# Side-chain changes in a minibinder against an archaeal transcription factor

The binder covered a surface of β-strands and adjoining loops on a transcription factor, or possibly one domain of it, from Candidatus Methanomassiliicoccus intestinalis. Helices 2 and 3 of the 83-residue binder supplied most of the starting contacts.

Target: MIKYKVAQLCQQDALSIIPIEKIAVDMEKTTEHLIKNGFLTENQTVMVTASKDKVIVSIYKNGRILVSGTTSKEAAEKIGREIYEIQEQKDACTSK

Starting binder: SARYMRLLRYLGEAYAEVAKEEGPSKKDLAEAAIIVEFVLKMAKSAKEMRRMGKMHAESAGFSKSKKRLVRLLVEKIIKKMNN

Structure prediction before any mutation:
């Protein structure tokens, strides 16, 4: 389970989700998942960006996630956990 | 939109100006420009452009030199907006 913290940006309508430990995001799988879940998604190499309704999400290879368009910590955390679960589901359960 | 297209033109001009400088690699400058292009799409003021540029560059894990390139591109664009 990936551990993270949430930082609220008081001067912006945005929340930052920061992994406690170093992680690497699978940008292709993350893009595919977000498209399947109704986000308008672009993989821009440096980051994956996704939007749905008024919420805009930016996901970076280092695992940092920016969520804008909401002040709800719970909504941002739900998105962050969804994205981190993608990374945990790779070959973690597969034995060789 | 006409505003976004004008800002993209300013980004192209700023990119060309920075590319003439010694030091920055073409790869680093291209990555910085990707961040700035997204910032121009979302930010509604010069203050937001600066803040968002810094925030996204930090979140991308950019080196000090790439963070400087993001800032430099943003400031050049703002200068062009004021002309």
């Amino acid at each position: 389970m990936i551990k993270y913290k949430v930082a609220q940006l008081c001067q912006q309508d945005a929340l930052s989700i920061i992994p406690i430990e170093k992680i690497a995001v699978d940008m292709e799988k993350t893009t595919e998942h977000l498209i399947k879940n109704g986000f308008l998604t672009e993989n821009q190499t440096v980051m994956v960006t996704a939007s749905k309704d008024k919420v805009i999400v930016s996901i970076y290879k280092n695992g940092r996630i920016l969520v804008s368009g909401t002040t709800s910590k719970e909504a941002a955390e739900k998105i962050g956990r969804e994205i981190y679960e993608i990374q945990e589901q790779k070959d973690a359960c597969t034995s060789k | 939109s006409a505003r976004y297209m004008r800002l993209l033109r300013y980004l192209g001009e700023a990119y060309a100006e920075v590319a003439k400088e010694e030091g920055p690699s073409k790869k680093d400058l291209a990555e910085a420009a990707i961040i700035v292009e997204f910032v121009l799409k979302m930010a509604k003021s010069a203050k937001e452009m600066r803040r968002m540029g810094k925030m996204h560059a930090e979140s991308a894990g950019f080196s000090k030199s790439k963070k400087r390139l993001v800032r430099l591109l943003v400031e050049k664009i703002i200068k062009k907006m004021n002309n």

All structures and outcomes reflect a prediction model's assessment of the interface, and none was measured experimentally. Each mutant was compared with the parent, the best design up to that point, and its changes were discarded unless stated otherwise. Residues belong to the binder unless marked as the target's.

## The patch around target V46 and Y60

The mutant carrying I34->L and F62->H was predicted to bind more weakly. I34 in helix 2 and the loop residue F62 had both rested against target V46, and the mutant could not be placed reliably. A reshaped aliphatic side chain and a more polar ring may have covered this valine less well.

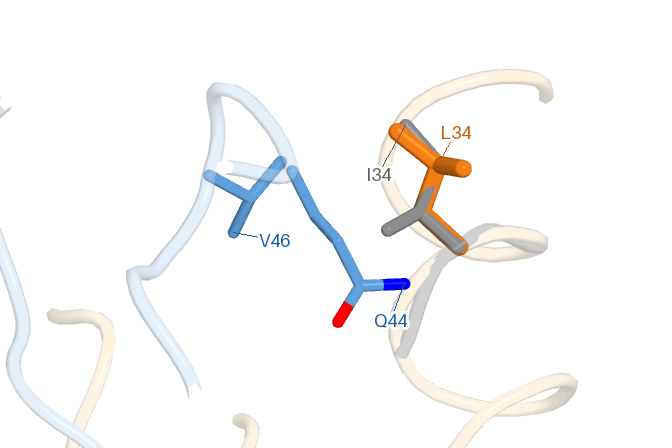
I34->L near target Q44 and V46, with the old side chain gray, the new one orange and target residues blue. The close-ups each come from a single predicted structure, whose polar contacts are dashed; the discussion ignores those that don't recur across predictions.

E31->M with S59->K was predicted to be severely damaging. E31 had contacted target V46, while S59 in helix 3 lay against target Y60 and made a backbone hydrogen bond to target N62. No dependable pose emerged, but lysine's charge may have been unwelcome near target R64.

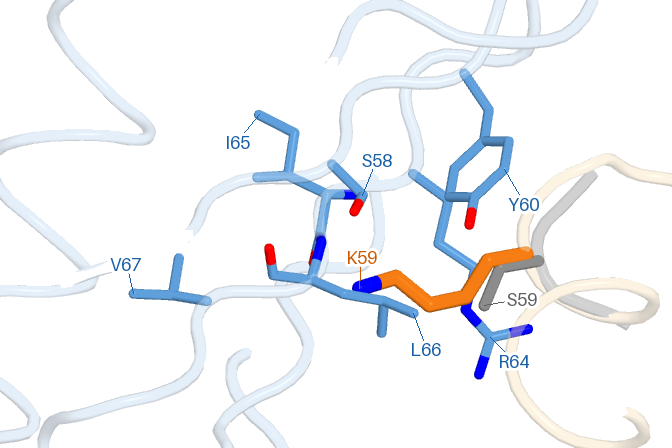
S59->K overlaid on the parent's pose, near target Y60, R64 and L66.

Predicted binding was weaker with I35->M and F38->R. In helix 2, I35 had covered target V46 and M47, and F38 target M47 and T49. The new arrangement was uncertain; a long, charged arginine may have been hard to accommodate against these strands.

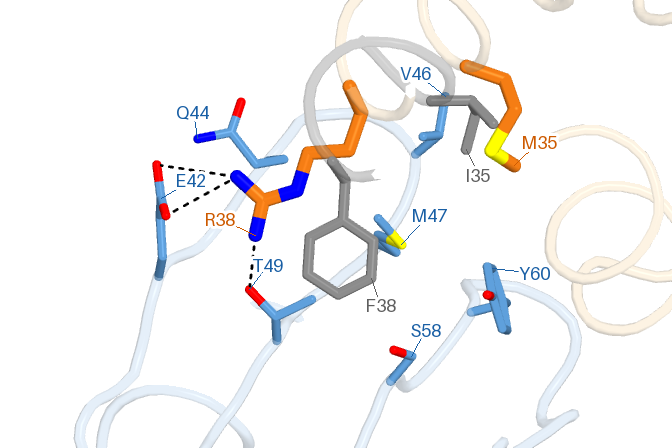
F38->R and I35->M beside target V46, M47 and T49.

Combining I34->M with M55->Y was predicted to be damaging and left the binder's position unresolved. I34 had met target V46, and M55 target L9 and L66. A rigid tyrosine may have fitted those leucines less well than flexible methionine.

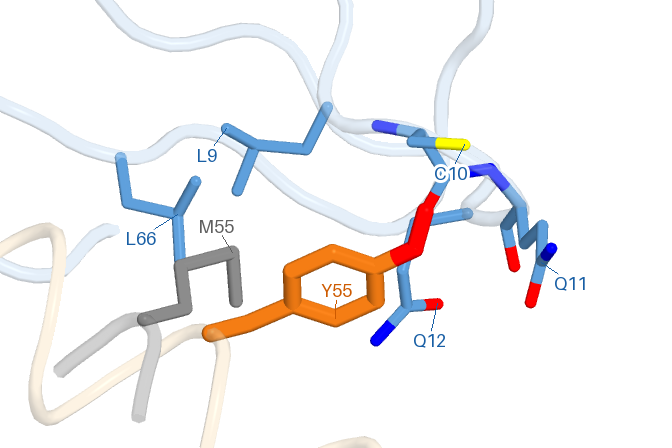
M55->Y beside target L9, Q12 and L66.

E58->M and A60->L gave much weaker predicted binding. In helix 3, E58 had only grazed target R64, whereas A60 sat against target Y60. Leucine may have crowded that ring, although there was no trustworthy pose to confirm this.

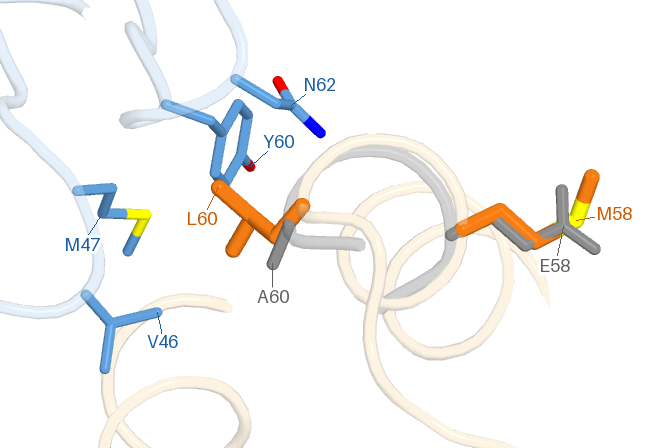
A60->L and E58->M overlaid on the parent's pose, near target Y60 and N62.

I35->T together with F62->L was predicted to be highly damaging. Both original residues had contacted target V46, and I35 also reached target M47. The mutant had no well-defined placement, perhaps because its smaller side chains offered this patch too little hydrophobic surface.

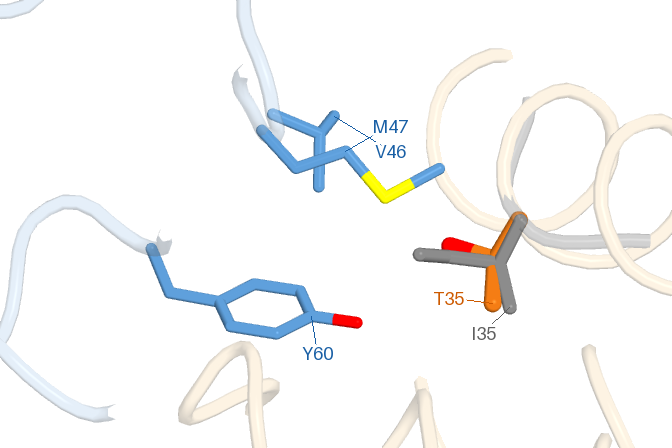
I35->T overlaid on the parent's pose, near target V46, M47 and Y60.

With I34->L and E58->K, predicted binding was weaker. The contact with target V46 and the marginal one with target R64 could no longer be assessed reliably. Lysine may have repelled the arginine, but I34->L had also appeared in an earlier weakened mutant, so either change could have been responsible.

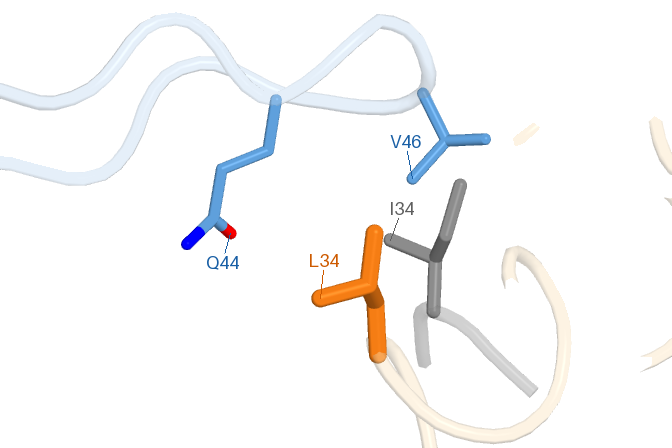
I34->L beside target Q44 and V46.

## Helix 3 between target Q12 and R64

R51->Y with S59->M was predicted to be advantageous, and this mutant became the parent. Y51 kept the arginine's contacts with target Q11 and Q12. M59 retained the contact with target Y60 and the backbone hydrogen bond to target N62, and extended to target S16, R64 and I65. The longer side chain plausibly filled space that serine had left empty, though neither change was tested alone.

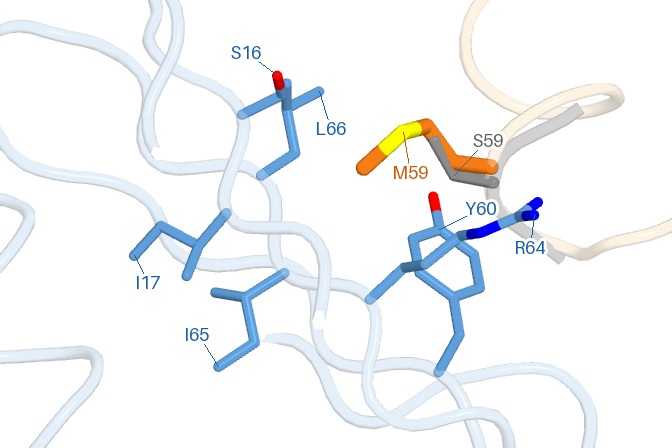
S59->M among target S16, Y60, R64 and I65.

Y51->F and F62->V made predicted binding much weaker. F51 kept target Q12 but lost Q11, and V62 no longer reached target V46. I35 also lost target M47, while A60 gained a backbone hydrogen bond to target N62. Removing the hydroxyl and the loop's aromatic ring may have loosened both ends of the interface.

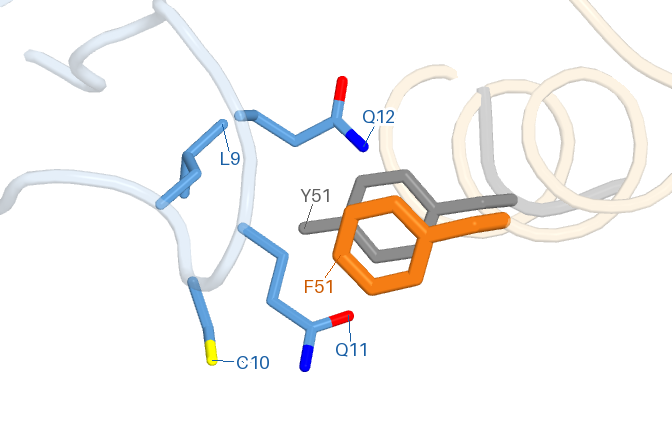
Y51->F beside target L9, Q11 and Q12.

The pair M52->N and M59->Q was predicted to be severely damaging. M52 had only skimmed target Q12, but M59 had nestled among target S16, Y60, R64 and I65. No reliable complex was obtained, possibly because a polar amide was costly to bury in that site.

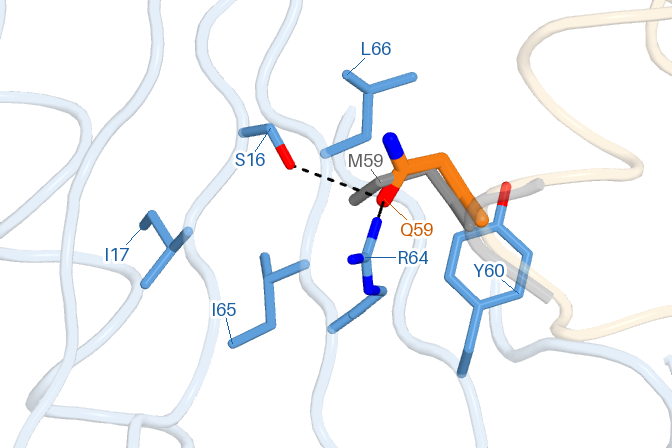
M59->Q among target S16, Y60, R64 and I65.

## The strand around target S58 and the binder's periphery

Predicted binding was much stronger with F38->N and E48->Y, and both were carried into the new parent. F38 had covered target M47, T49 and I56; N38 kept the methionine contact and hydrogen-bonded to target S58. Y48, like the glutamate, only brushed target Q12, and it also grazed target S68.

Elsewhere, I35 exchanged target V46 for target Y60, K41 reached target I56, M42 gained target S68, and Y51 lost target Q11. A compact polar residue may have let helix 2 settle differently against the strands, but a contribution from Y48 could not be excluded.

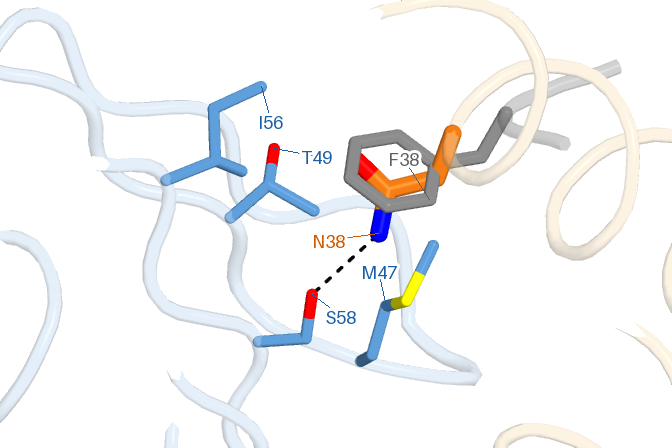
F38->N beside target M47, T49, I56 and S58.

N38->T plus K41->F was predicted to be damaging. T38 still met target M47 but lacked the hydrogen bond to target S58, while F41 preserved the contact with target I56. Target L66 now touched M52 instead of M59. Threonine's hydroxyl may have lacked the reach of the asparagine amide.

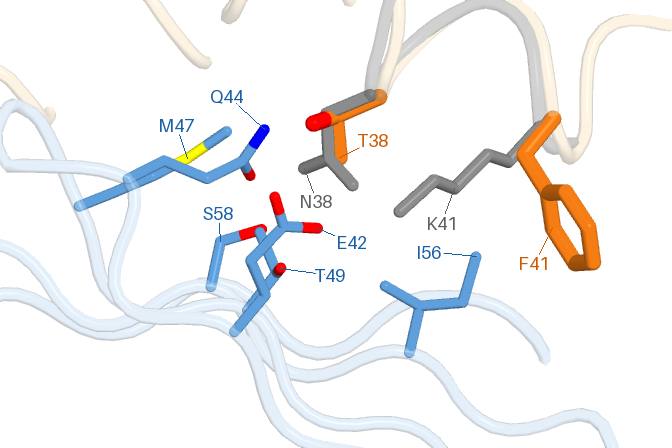
N38->T and K41->F near target M47, I56 and S58.

K20->E in helix 1 and P24->A in a loop were predicted to be tolerated, leaving binding about the same, and the parent was retained. Neither position engaged the target consistently before or after. A salt bridge appeared between K41 and target E42 without evident benefit.

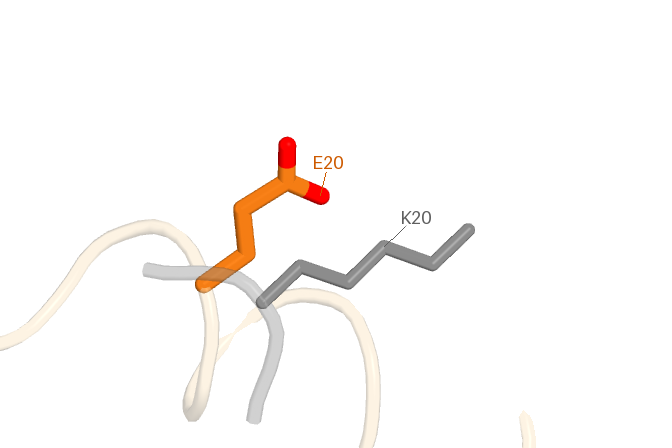
K20->E, with no target residue close enough to be drawn.

## The contact faces of helices 2 and 3

Y51->R with H56->E gave much weaker predicted binding and no credible pose. Y51 had lain against target L9 and Q12, while H56 hydrogen-bonded to target Y60 and contacted target L66. Placing charged groups beside these leucines may have been unfavorable.

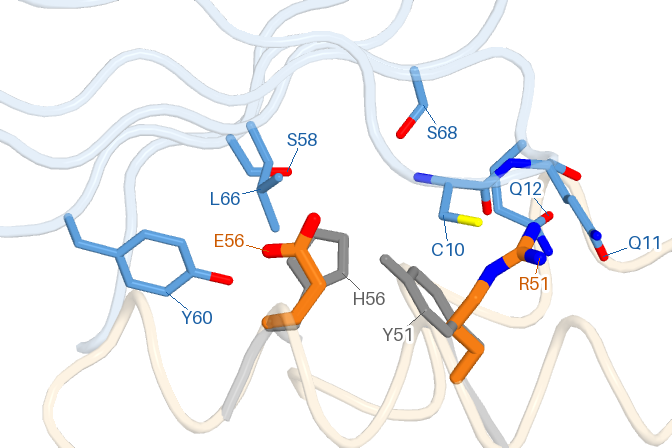
H56->E and Y51->R overlaid on the parent's pose, near target Q12, Y60 and L66.

The reversions Y48->E and Y51->R were predicted to be highly damaging. E48 lost the tyrosine's glancing contacts, and R51 gave up target L9 and Q12 for a faint touch on target Q11. N38 switched its hydrogen bond from target S58 to target Q44, I35 lost target Y60, and K41 lost target I56. One or both tyrosines may therefore have helped to seat helix 2 indirectly.

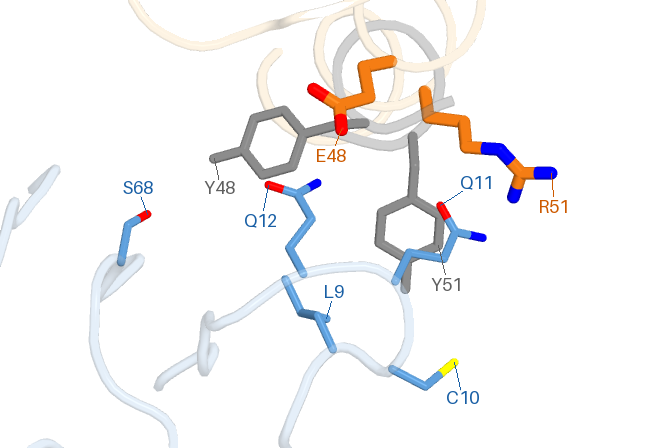
Y51->R and Y48->E near target L9, Q11, Q12 and S68.

Predicted binding weakened with E58->D and A60->G. D58 preserved a backbone hydrogen bond to target R64, and I35 regained target V46. G60, however, only grazed target Y60 and N62. Losing alanine's methyl group probably reduced contact with the tyrosine, and both new residues are poorer helix formers.

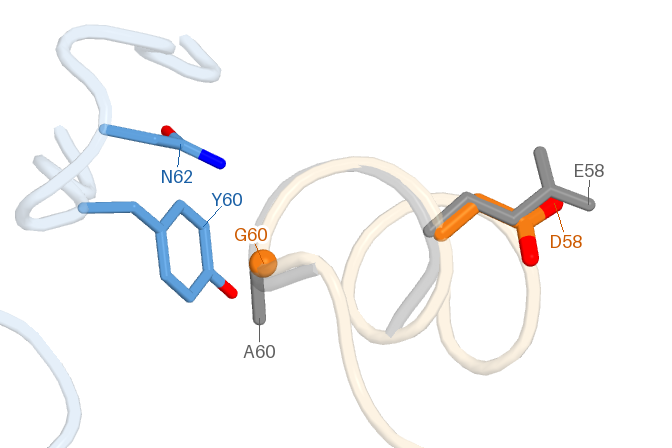
A60->G and E58->D beside target Y60 and N62.

The mutant with N38->S and H56->K was predicted to bind far more weakly. N38 and H56 had hydrogen-bonded to target S58 and Y60, respectively. The new contacts were uncertain, but serine may have been too short, and lysine a poor substitute for a ring that also lay against target L66.

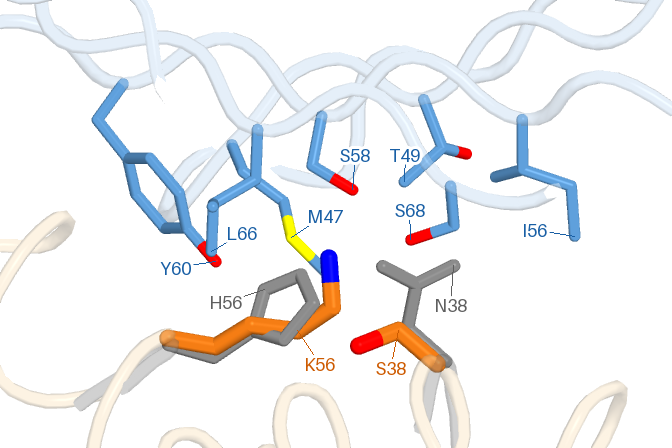
N38->S and H56->K overlaid on the parent's pose, near target S58, Y60 and L66.

I34->F combined with M42->W was predicted to be severely damaging. F34 kept target Q44 but lost V46, and W42 kept target I56 but lost S68 and G69. Despite their size, the aromatic residues reached less of the target, suggesting a poor match in shape.

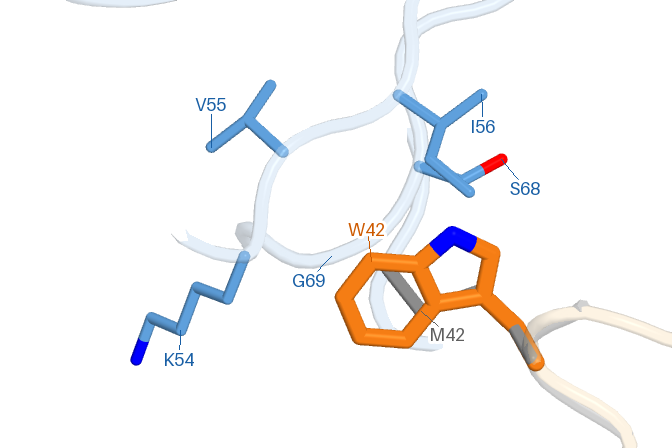
M42->W beside target I56, S68 and G69.

## The whole interface

The best design carried F38->N, E48->Y, R51->Y and S59->M. Its interface was modelled with confidence, and its predicted binding was much stronger than that of the starting binder.

Final binder: SARYMRLLRYLGEAYAEVAKEEGPSKKDLAEAAIIVENVLKMAKSAKYMRYMGKMHAEMAGFSKSKKRLVRLLVEKIIKKMNN

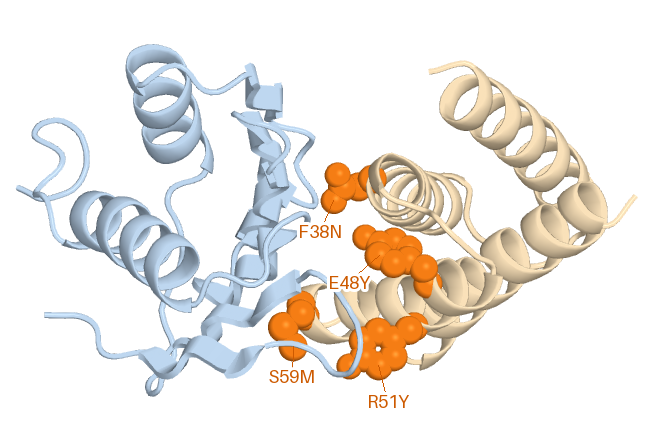
The final complex, with the target pale blue, the binder pale orange and side chains that differ from the start as orange spheres.

Because changes came in pairs, preferences at single positions remained inferences. On helix 2, the predictions favored nonaromatic hydrophobic residues: I34 at target V46, I35 at target M47 and Y60, and M42 at target I56. Among them sat the short amide of N38, hydrogen-bonded to target S58. On helix 3, they favored Y51 at target L9 and Q12, H56 bonded to target Y60, flexible M55 and M59 around target L66, and a small A60. The ring of F62 completed the cover of target V46.

The predictions disfavored pairs that introduced charge at positions 51, 56 or 59, placed aromatic bulk at 34, 42 or 55, shrank 35 or 62, or replaced alanine at 60 with glycine or leucine. Overall, they favored closely fitted nonpolar side chains surrounding hydrogen bonds to target S58 and Y60.